Interviewer: A phenylalanine sits on an exposed strand of our target, bacterial D-aminoacyl-tRNA deacylase, offering a broad ring to a 69-residue minibinder.

The target sequence is: MKAVLQRVNSASLSSNEESVSEIGKGVLAYVGILKGDNEYDLEFIARKISSLRLFSDDNGRLNISPVDVKGEILLVSNFTIGANCRKGNRPSFDSAAEQAEAKRLFELLVEMLKDSGLKVKTGVFGAHMKIDSQADGPVNIFLDSRT

The starting binder is: DDDADVVKLIEFVDENGDEIVFLLRRFGDRYALFEFVQDADTGKRRARRYRVRRVEFQDDPNVVIVYLD

Predicted complex (target, then binder):
Amino acid sequence: MKAVLQRVNSASLSSNEESVSEIGKGVLAYVGILKGDNEYDLEFIARKISSLRLFSDDNGRLNISPVDVKGEILLVSNFTIGANCRKGNRPSFDSAAEQAEAKRLFELLVEMLKDSGLKVKTGVFGAHMKIDSQADGPVNIFLDSRT
Amino acid sequence: DDDADVVKLIEFVDENGDEIVFLLRRFGDRYALFEFVQDADTGKRRARRYRVRRVEFQDDPNVVIVYLD
Repeated sequence: MKAVLQRVNSASLSSNEESVSEIGKGVLAYVGILKGDNEYDLEFIARKISSLRLFSDDNGRLNISPVDVKGEILLVSNFTIGANCRKGNRPSFDSAAEQAEAKRLFELLVEMLKDSGLKVKTGVFGAHMKIDSQADGPVNIFLDSRT
Repeated sequence: DDDADVVKLIEFVDENGDEIVFLLRRFGDRYALFEFVQDADTGKRRARRYRVRRVEFQDDPNVVIVYLD
């Protein structure tokens, strides 16, 4: 399971030019599910999203987590990880069983983040989503639950 | 040589075939972060380039922090 986290002053998702979800100061999280991901991968990503020190303390150092500031999370939720775009060959991830498992893991991720005390907003699974955000300082974090 | 300069490449693909790609590249002693978006319906791509101030490789290899300019 892989993620890219961005610190934001605001972020929103829209579909058909209608607002679906929005957050203020918090984290915009792109999450992609790999074939064969399980609850271990989920737990790693959920823990990092909630506890990574992404926000500055009074000394300007990144020492404050999203949980510490009771931040909002906008979870961009309906992605799978592509195999490798540089090879020009993309394996299929579209089996009904794989899609159902991806949806199950995503819904469980949302529950785990809410249980940590975060305000979690999401898009509509399977819908075209347009993302608009205002970055809050220049922090982008790459997470990979696999080594 | 060009492939050796790729530090991270993550491609997100949704059920509609829309793509978002994050590419962290090294250029000598500097880095650049690219974000590519492709609309599945039109095939049009949009790109955003970030100036990277520094990259932090933590003891945990699962986490890479990119500080933008």

How do they meet?

Designer: That ring is the target's F142. The binder's sixth strand pairs with its strand, while the binder's first strand runs along the target's loop around F79. All structures and outcomes here are computed estimates, and only experiments could confirm them.

Interviewer: With the starting binder as the baseline, what do F22W and L68D do?

Designer: The mutant scores far below it, and the predictions cannot place it reliably. In the baseline, F22 on the binder's second strand rests against the target's V4, Y30 and F142, while L68 on the sixth pairs backbones with the target's P138 and leans on its ring. Aspartate may suit that nonpolar spot poorly, but the two edits cannot be separated here.

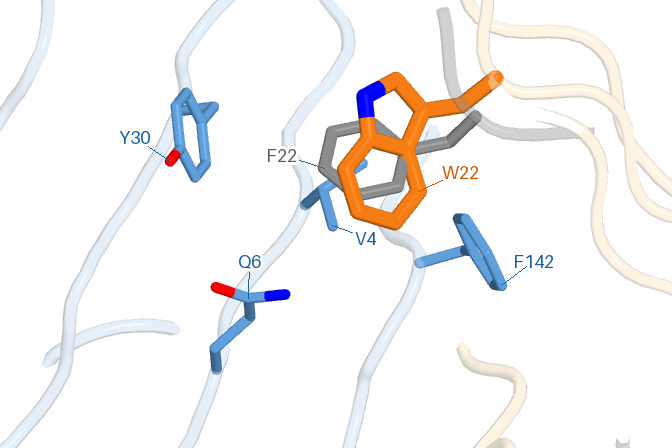
F22W near the target's V4, Y30 and F142, with the old side chain gray, the new one orange and target residues blue. The close-ups each come from a single predicted structure, whose polar contacts are dashed; only those that persist from model to model count as bonds in the text.

Interviewer: What about F22L with R25N?

Designer: This pair is predicted to bind much worse, with no dependable pose. Asparagine removes a positive charge from the second strand near the target's R86, which should ease repulsion. Leucine, however, lacks the flat ring that F22 lays on the target's aromatic patch. Either edit could be responsible.

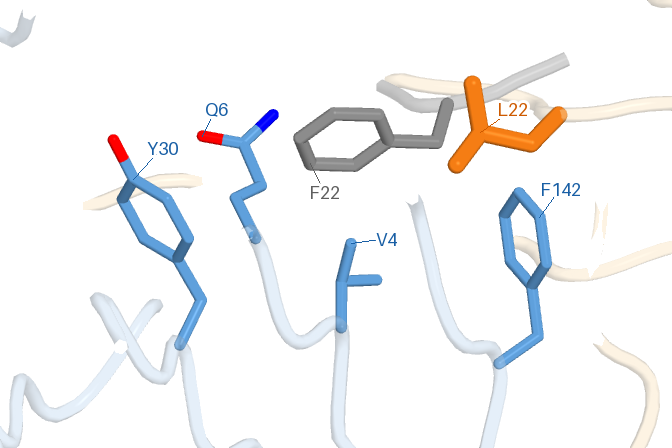
F22L beside the target's V4, Y30 and F142.

Interviewer: And F22L with D14F?

Designer: It falls far below the baseline, again without a settled position. D14, on the binder's first strand, lies against the target's N78 and F79, where phenylalanine may be too bulky. Suspicion also falls on F22L, shared with the previous mutant, though neither tests it alone.

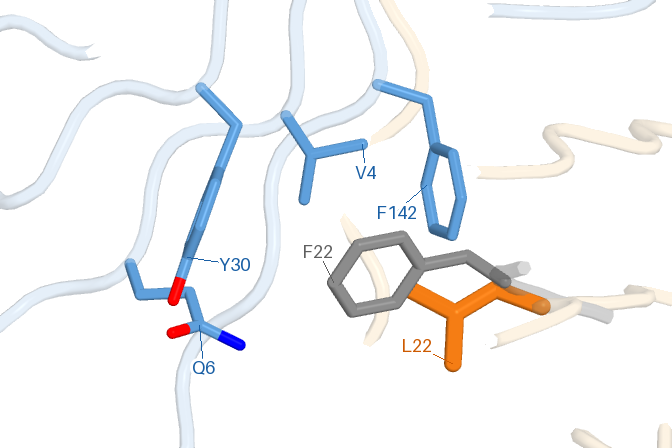
F22L with the target's V4, Q6, Y30 and F142.

Interviewer: How do E15K and I20V fare?

Designer: Predicted binding is much worse, and the placement is uncertain. The binder's E15 sits in a loop and only grazes the target's G126, while I20, on the second strand, covers the target's Y30 and F79. One edit reverses a charge and the other trims a carbon, but the contacts don't explain so large a drop.

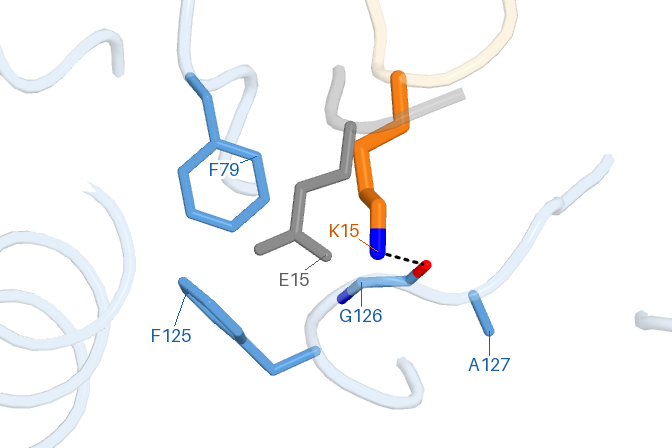
E15K near the target's F125, G126 and A127.

Interviewer: Suppose we combine L9A and F22M?

Designer: That scores far below the baseline and yields no trustworthy complex. Alanine shortens the first-strand side chain that meets the target's C85 and R86, and methionine replaces the rigid ring at 22 with a flexible chain. Both may give up useful packing.

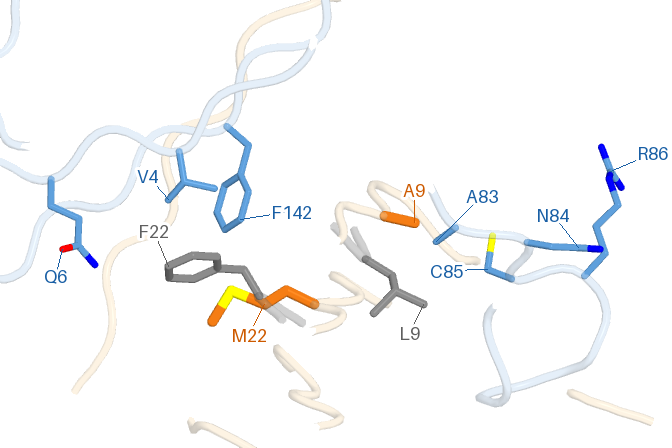
F22M and L9A with the target's V4, C85, R86 and F142.

Interviewer: What happens with L9R and L33Y?

Designer: The mutant is predicted to bind better and becomes the baseline. On the binder's third strand, Y33 keeps leucine's packing against the target's N140 and F142 and adds a hydrogen bond to N140. Tyrosine plausibly suits a spot where a ring adjoins an amide. R9 leaves the target's R86 and only brushes C85, while the binder's L24 now reaches F142. Neither edit can take the credit alone.

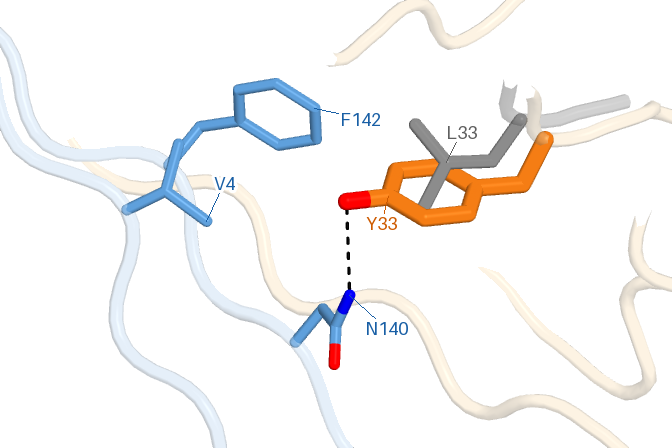
L33Y beside the target's V4, N140 and F142.

Interviewer: On that baseline, what about F22Y and E35A?

Designer: Together they score below it. Y22 still touches the target's V4 and F142 but loses Y30, as does the binder's I20. On the third strand, alanine cannot make E35's hydrogen bond to the target's Q6. The binder's E15 picks up contacts with the target's S77 and M129, but these apparently don't compensate.

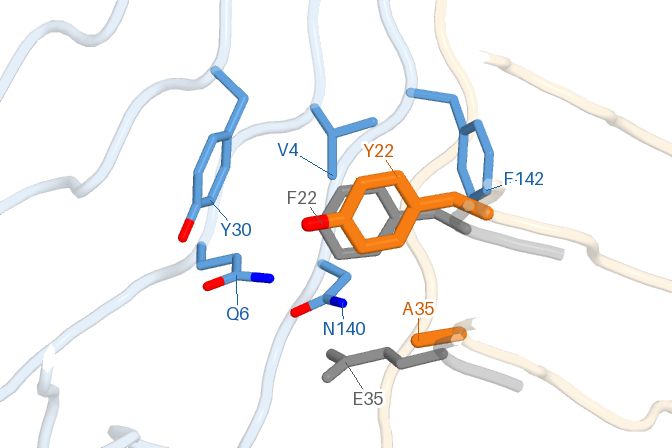
F22Y and E35A with the target's V4, Q6, Y30 and F142.

Interviewer: Does Q58H alone change anything?

Designer: It scores level with the baseline and is not kept. On the binder's fifth strand, histidine settles against the target's L52, which glutamine only skims. Backbone hydrogen bonds appear to the target's F79 and G126, while packing on its C85 and H128 is lost, so gains and losses may cancel.

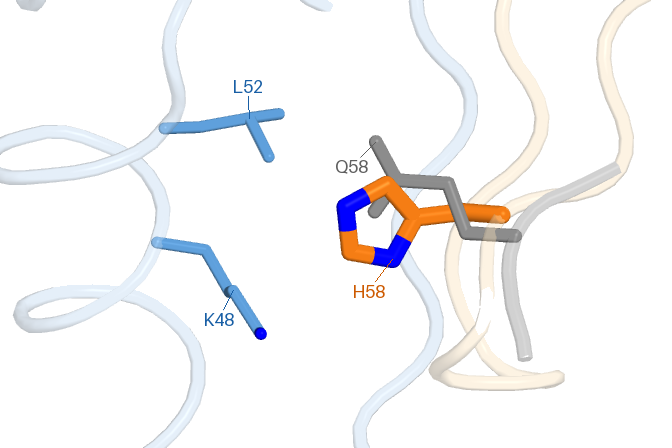
Q58H near the target's K48 and L52.

Interviewer: And F22W by itself?

Designer: Predicted binding is about the same, so F22 stays. Tryptophan covers the same V4, Y30 and F142 on the target, although the binder's L24 loses F142 and its E35 loses Q6. The patch seems to accept a larger ring. That points toward L68D as the problem in the first mutant, with the caveat that the baseline has since changed.

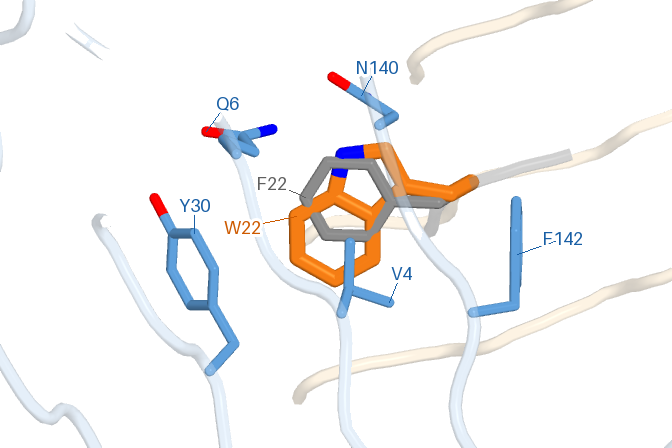
F22W against the target's V4, Y30 and F142.

Interviewer: What does I10A do?

Designer: It scores above the baseline and is carried forward. Isoleucine on the binder's first strand touches the target's K2, V4 and F142, whereas alanine keeps only F142. Its neighbors gain, though: the binder's F12 reaches K2, and R9 and E11 form hydrogen bonds involving backbone with the target's K2 and T80, respectively. I infer that a smaller side chain lets the strand seat more closely.

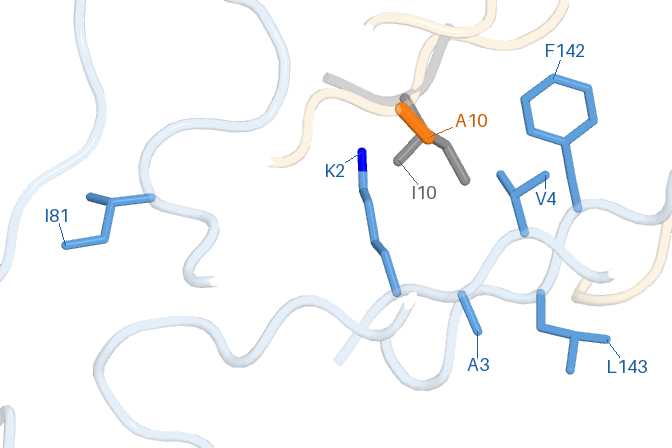
I10A among the target's K2, V4 and F142.

Interviewer: What if R9L restores the original leucine?

Designer: The mutant is predicted to bind worse, so R9 stays. Leucine leans on the target's F142, the hydrogen bond to its K2 disappears, and the pose shifts. The binder's K8 leaves F142, and its F12 trades the target's K2 for T80 and I81. Arginine may help by keeping this strand in place, whereas a hydrophobic residue may draw it toward F142.

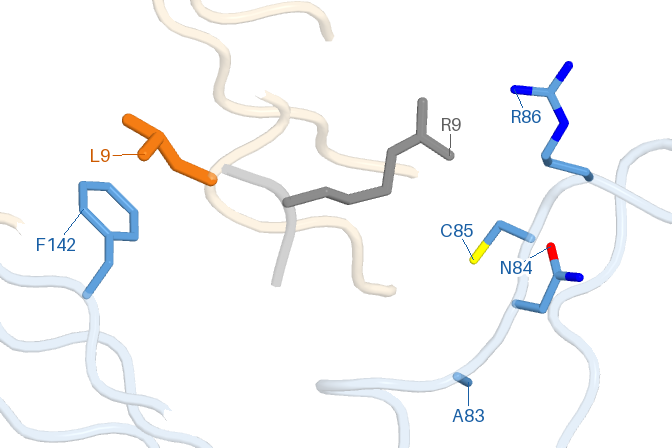
R9L with the target's C85, R86 and F142.

Interviewer: How about K8P together with F22W?

Designer: They land far below the baseline in predicted binding. P8 still touches the target's F142, and W22 retains V4, Y30 and F142, but the binder's R9 loses its hydrogen bond to the target's K2. Since F22W alone is neutral on an earlier baseline, proline is the likelier cause. It lacks a backbone NH and may distort the first strand.

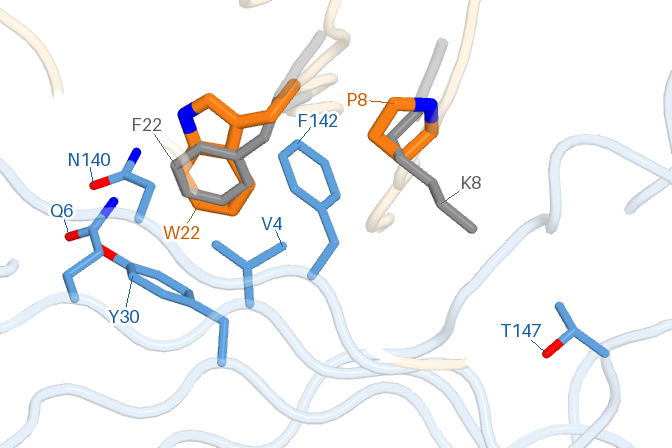
F22W and K8P near the target's V4, Y30 and F142.

Interviewer: What comes of D1G and D60V?

Designer: This mutant is predicted to bind better, and both edits enter the baseline. Position 1, at the binder's tip, has no lasting target contact either way. Valine in the loop at 60 gives up a salt bridge to the target's K48, though the binder's D59 makes one in this design. Elsewhere, the binder's D14 gains packing and a hydrogen bond with the target's H128, and its E15 pairs backbones with G126. Contacts at the edited positions don't explain the gain.

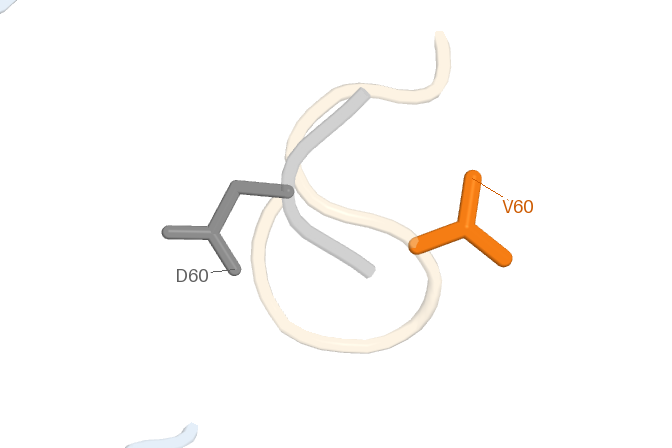
D60V, with the old binder laid onto the new pose and no target residue close enough to draw.

Interviewer: And the single edit L23R?

Designer: It scores far below the baseline, with no reliable placement. L23 on the binder's second strand has only a glancing contact with the target's F142. Its neighbors 22 and 24 face the target, so it probably points into the binder's own core, where a charge could disrupt the fold.

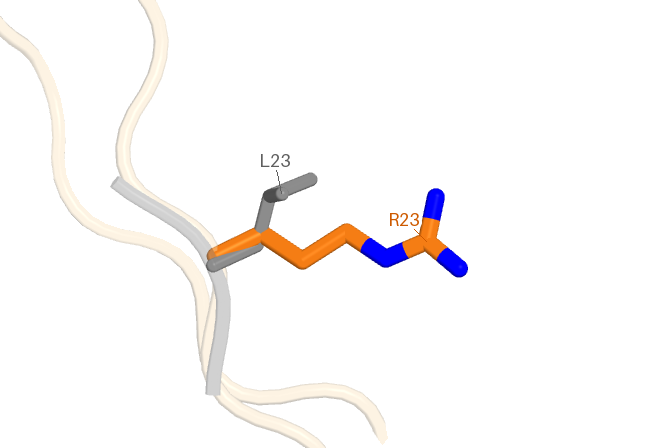
L23R, with the mutant laid onto the baseline's pose and no target residue close enough to draw.

Interviewer: Where do I20V and V64A come out?

Designer: Below the baseline. V20 still meets the target's Y30. On the binder's sixth strand, A64 keeps the backbone pairing with the target's F142 but loses valine's packing against it, and the binder's V63 slips off the target's L52. Alanine also favors strands less than valine does, so V64A looks the likelier cause, though it is not isolated.

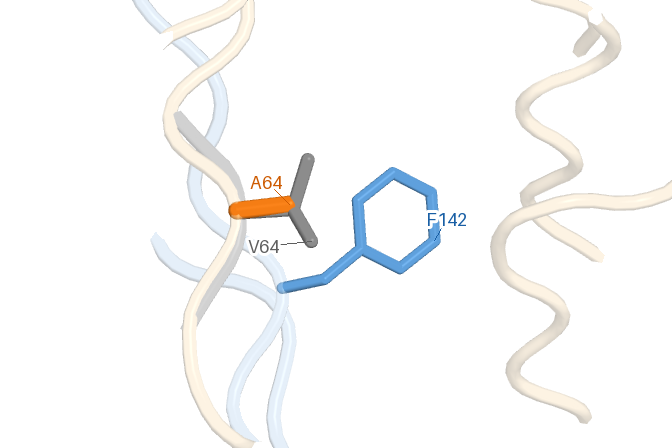
V64A beside the target's F142.

Interviewer: What about R9L paired with V13K?

Designer: The prediction is for worse binding. L9 again leans on the target's F142, and the pose moves. On the first strand, V13's backbone pairing with the target's F79 gives way to hydrogen bonds from K13 to N78 and T80, and the binder's F12 loses the target's A3 and V4. This resembles R9L alone, so lysine's own effect is unclear.

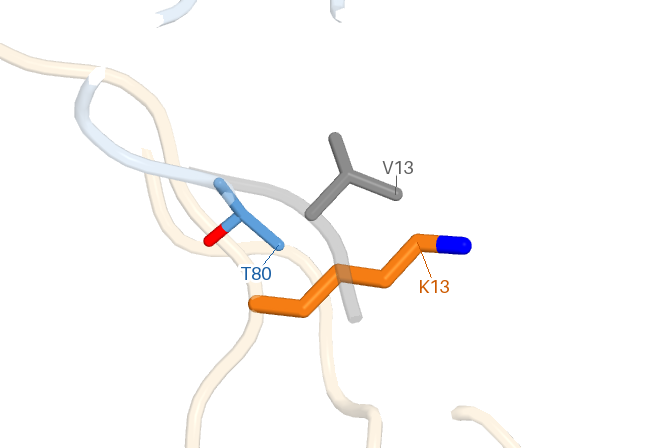
V13K near the target's T80, with the old binder laid onto the new pose.

Interviewer: And A10L with V64L?

Designer: That mutant scores far below the baseline. L10 reaches the target's K2 as well as F142, much as isoleucine does, and L64 keeps valine's pairing and packing with F142. Yet the binder's L24 loses F142, its D14 stops packing on H128, and its E15 loses the bond to G126. Extra bulk around F142 may push the binder out of place, which fits the result for I10A, but either leucine could contribute.

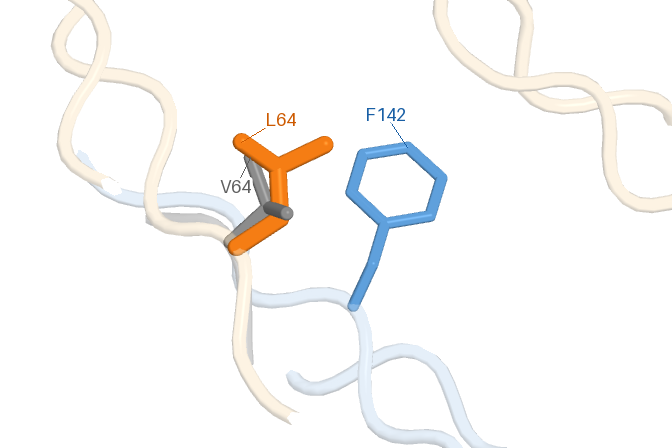
V64L beside the target's F142.

Interviewer: Which design is best overall?

Designer: The one carrying D1G, L9R, I10A, L33Y and D60V. It is predicted to bind far better than the start, with a confidently modelled interface.

Its sequence is: GDDADVVKRAEFVDENGDEIVFLLRRFGDRYAYFEFVQDADTGKRRARRYRVRRVEFQDVPNVVIVYLD

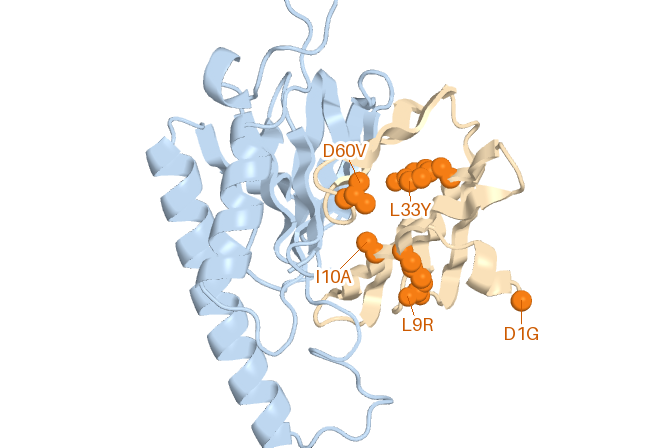
The whole final complex, with the target pale blue, the binder pale orange and side chains that differ from the start as orange spheres.

Interviewer: So what does this target want from a binder?

Designer: The predictions favor backbone pairing along two edges. The binder's N62, V64, V66 and L68 pair with the target's D144, F142, N140 and P138, while its V13 and E15 pair with the target's F79 and G126. Between them, the binder's F12 and an aromatic ring at 22, phenylalanine or tryptophan, cover the target's V4 and Y30.

Around the target's F142, fit seems to matter more than bulk. The best-scoring binder has alanine at 10, valine at 64 and tyrosine at 33, whose hydrogen bond reaches the target's N140. It also has arginine at 9, and aspartates at 14 and 18 that bond to the target's H128.

The clearest things to avoid in the binder are leucine at 9, isoleucine at 10 and arginine at 23. On weaker evidence from paired edits, the predictions also disfavor proline at 8, aspartate at 68, a nonaromatic residue at 22, and shrinking or enlarging the valine at 64.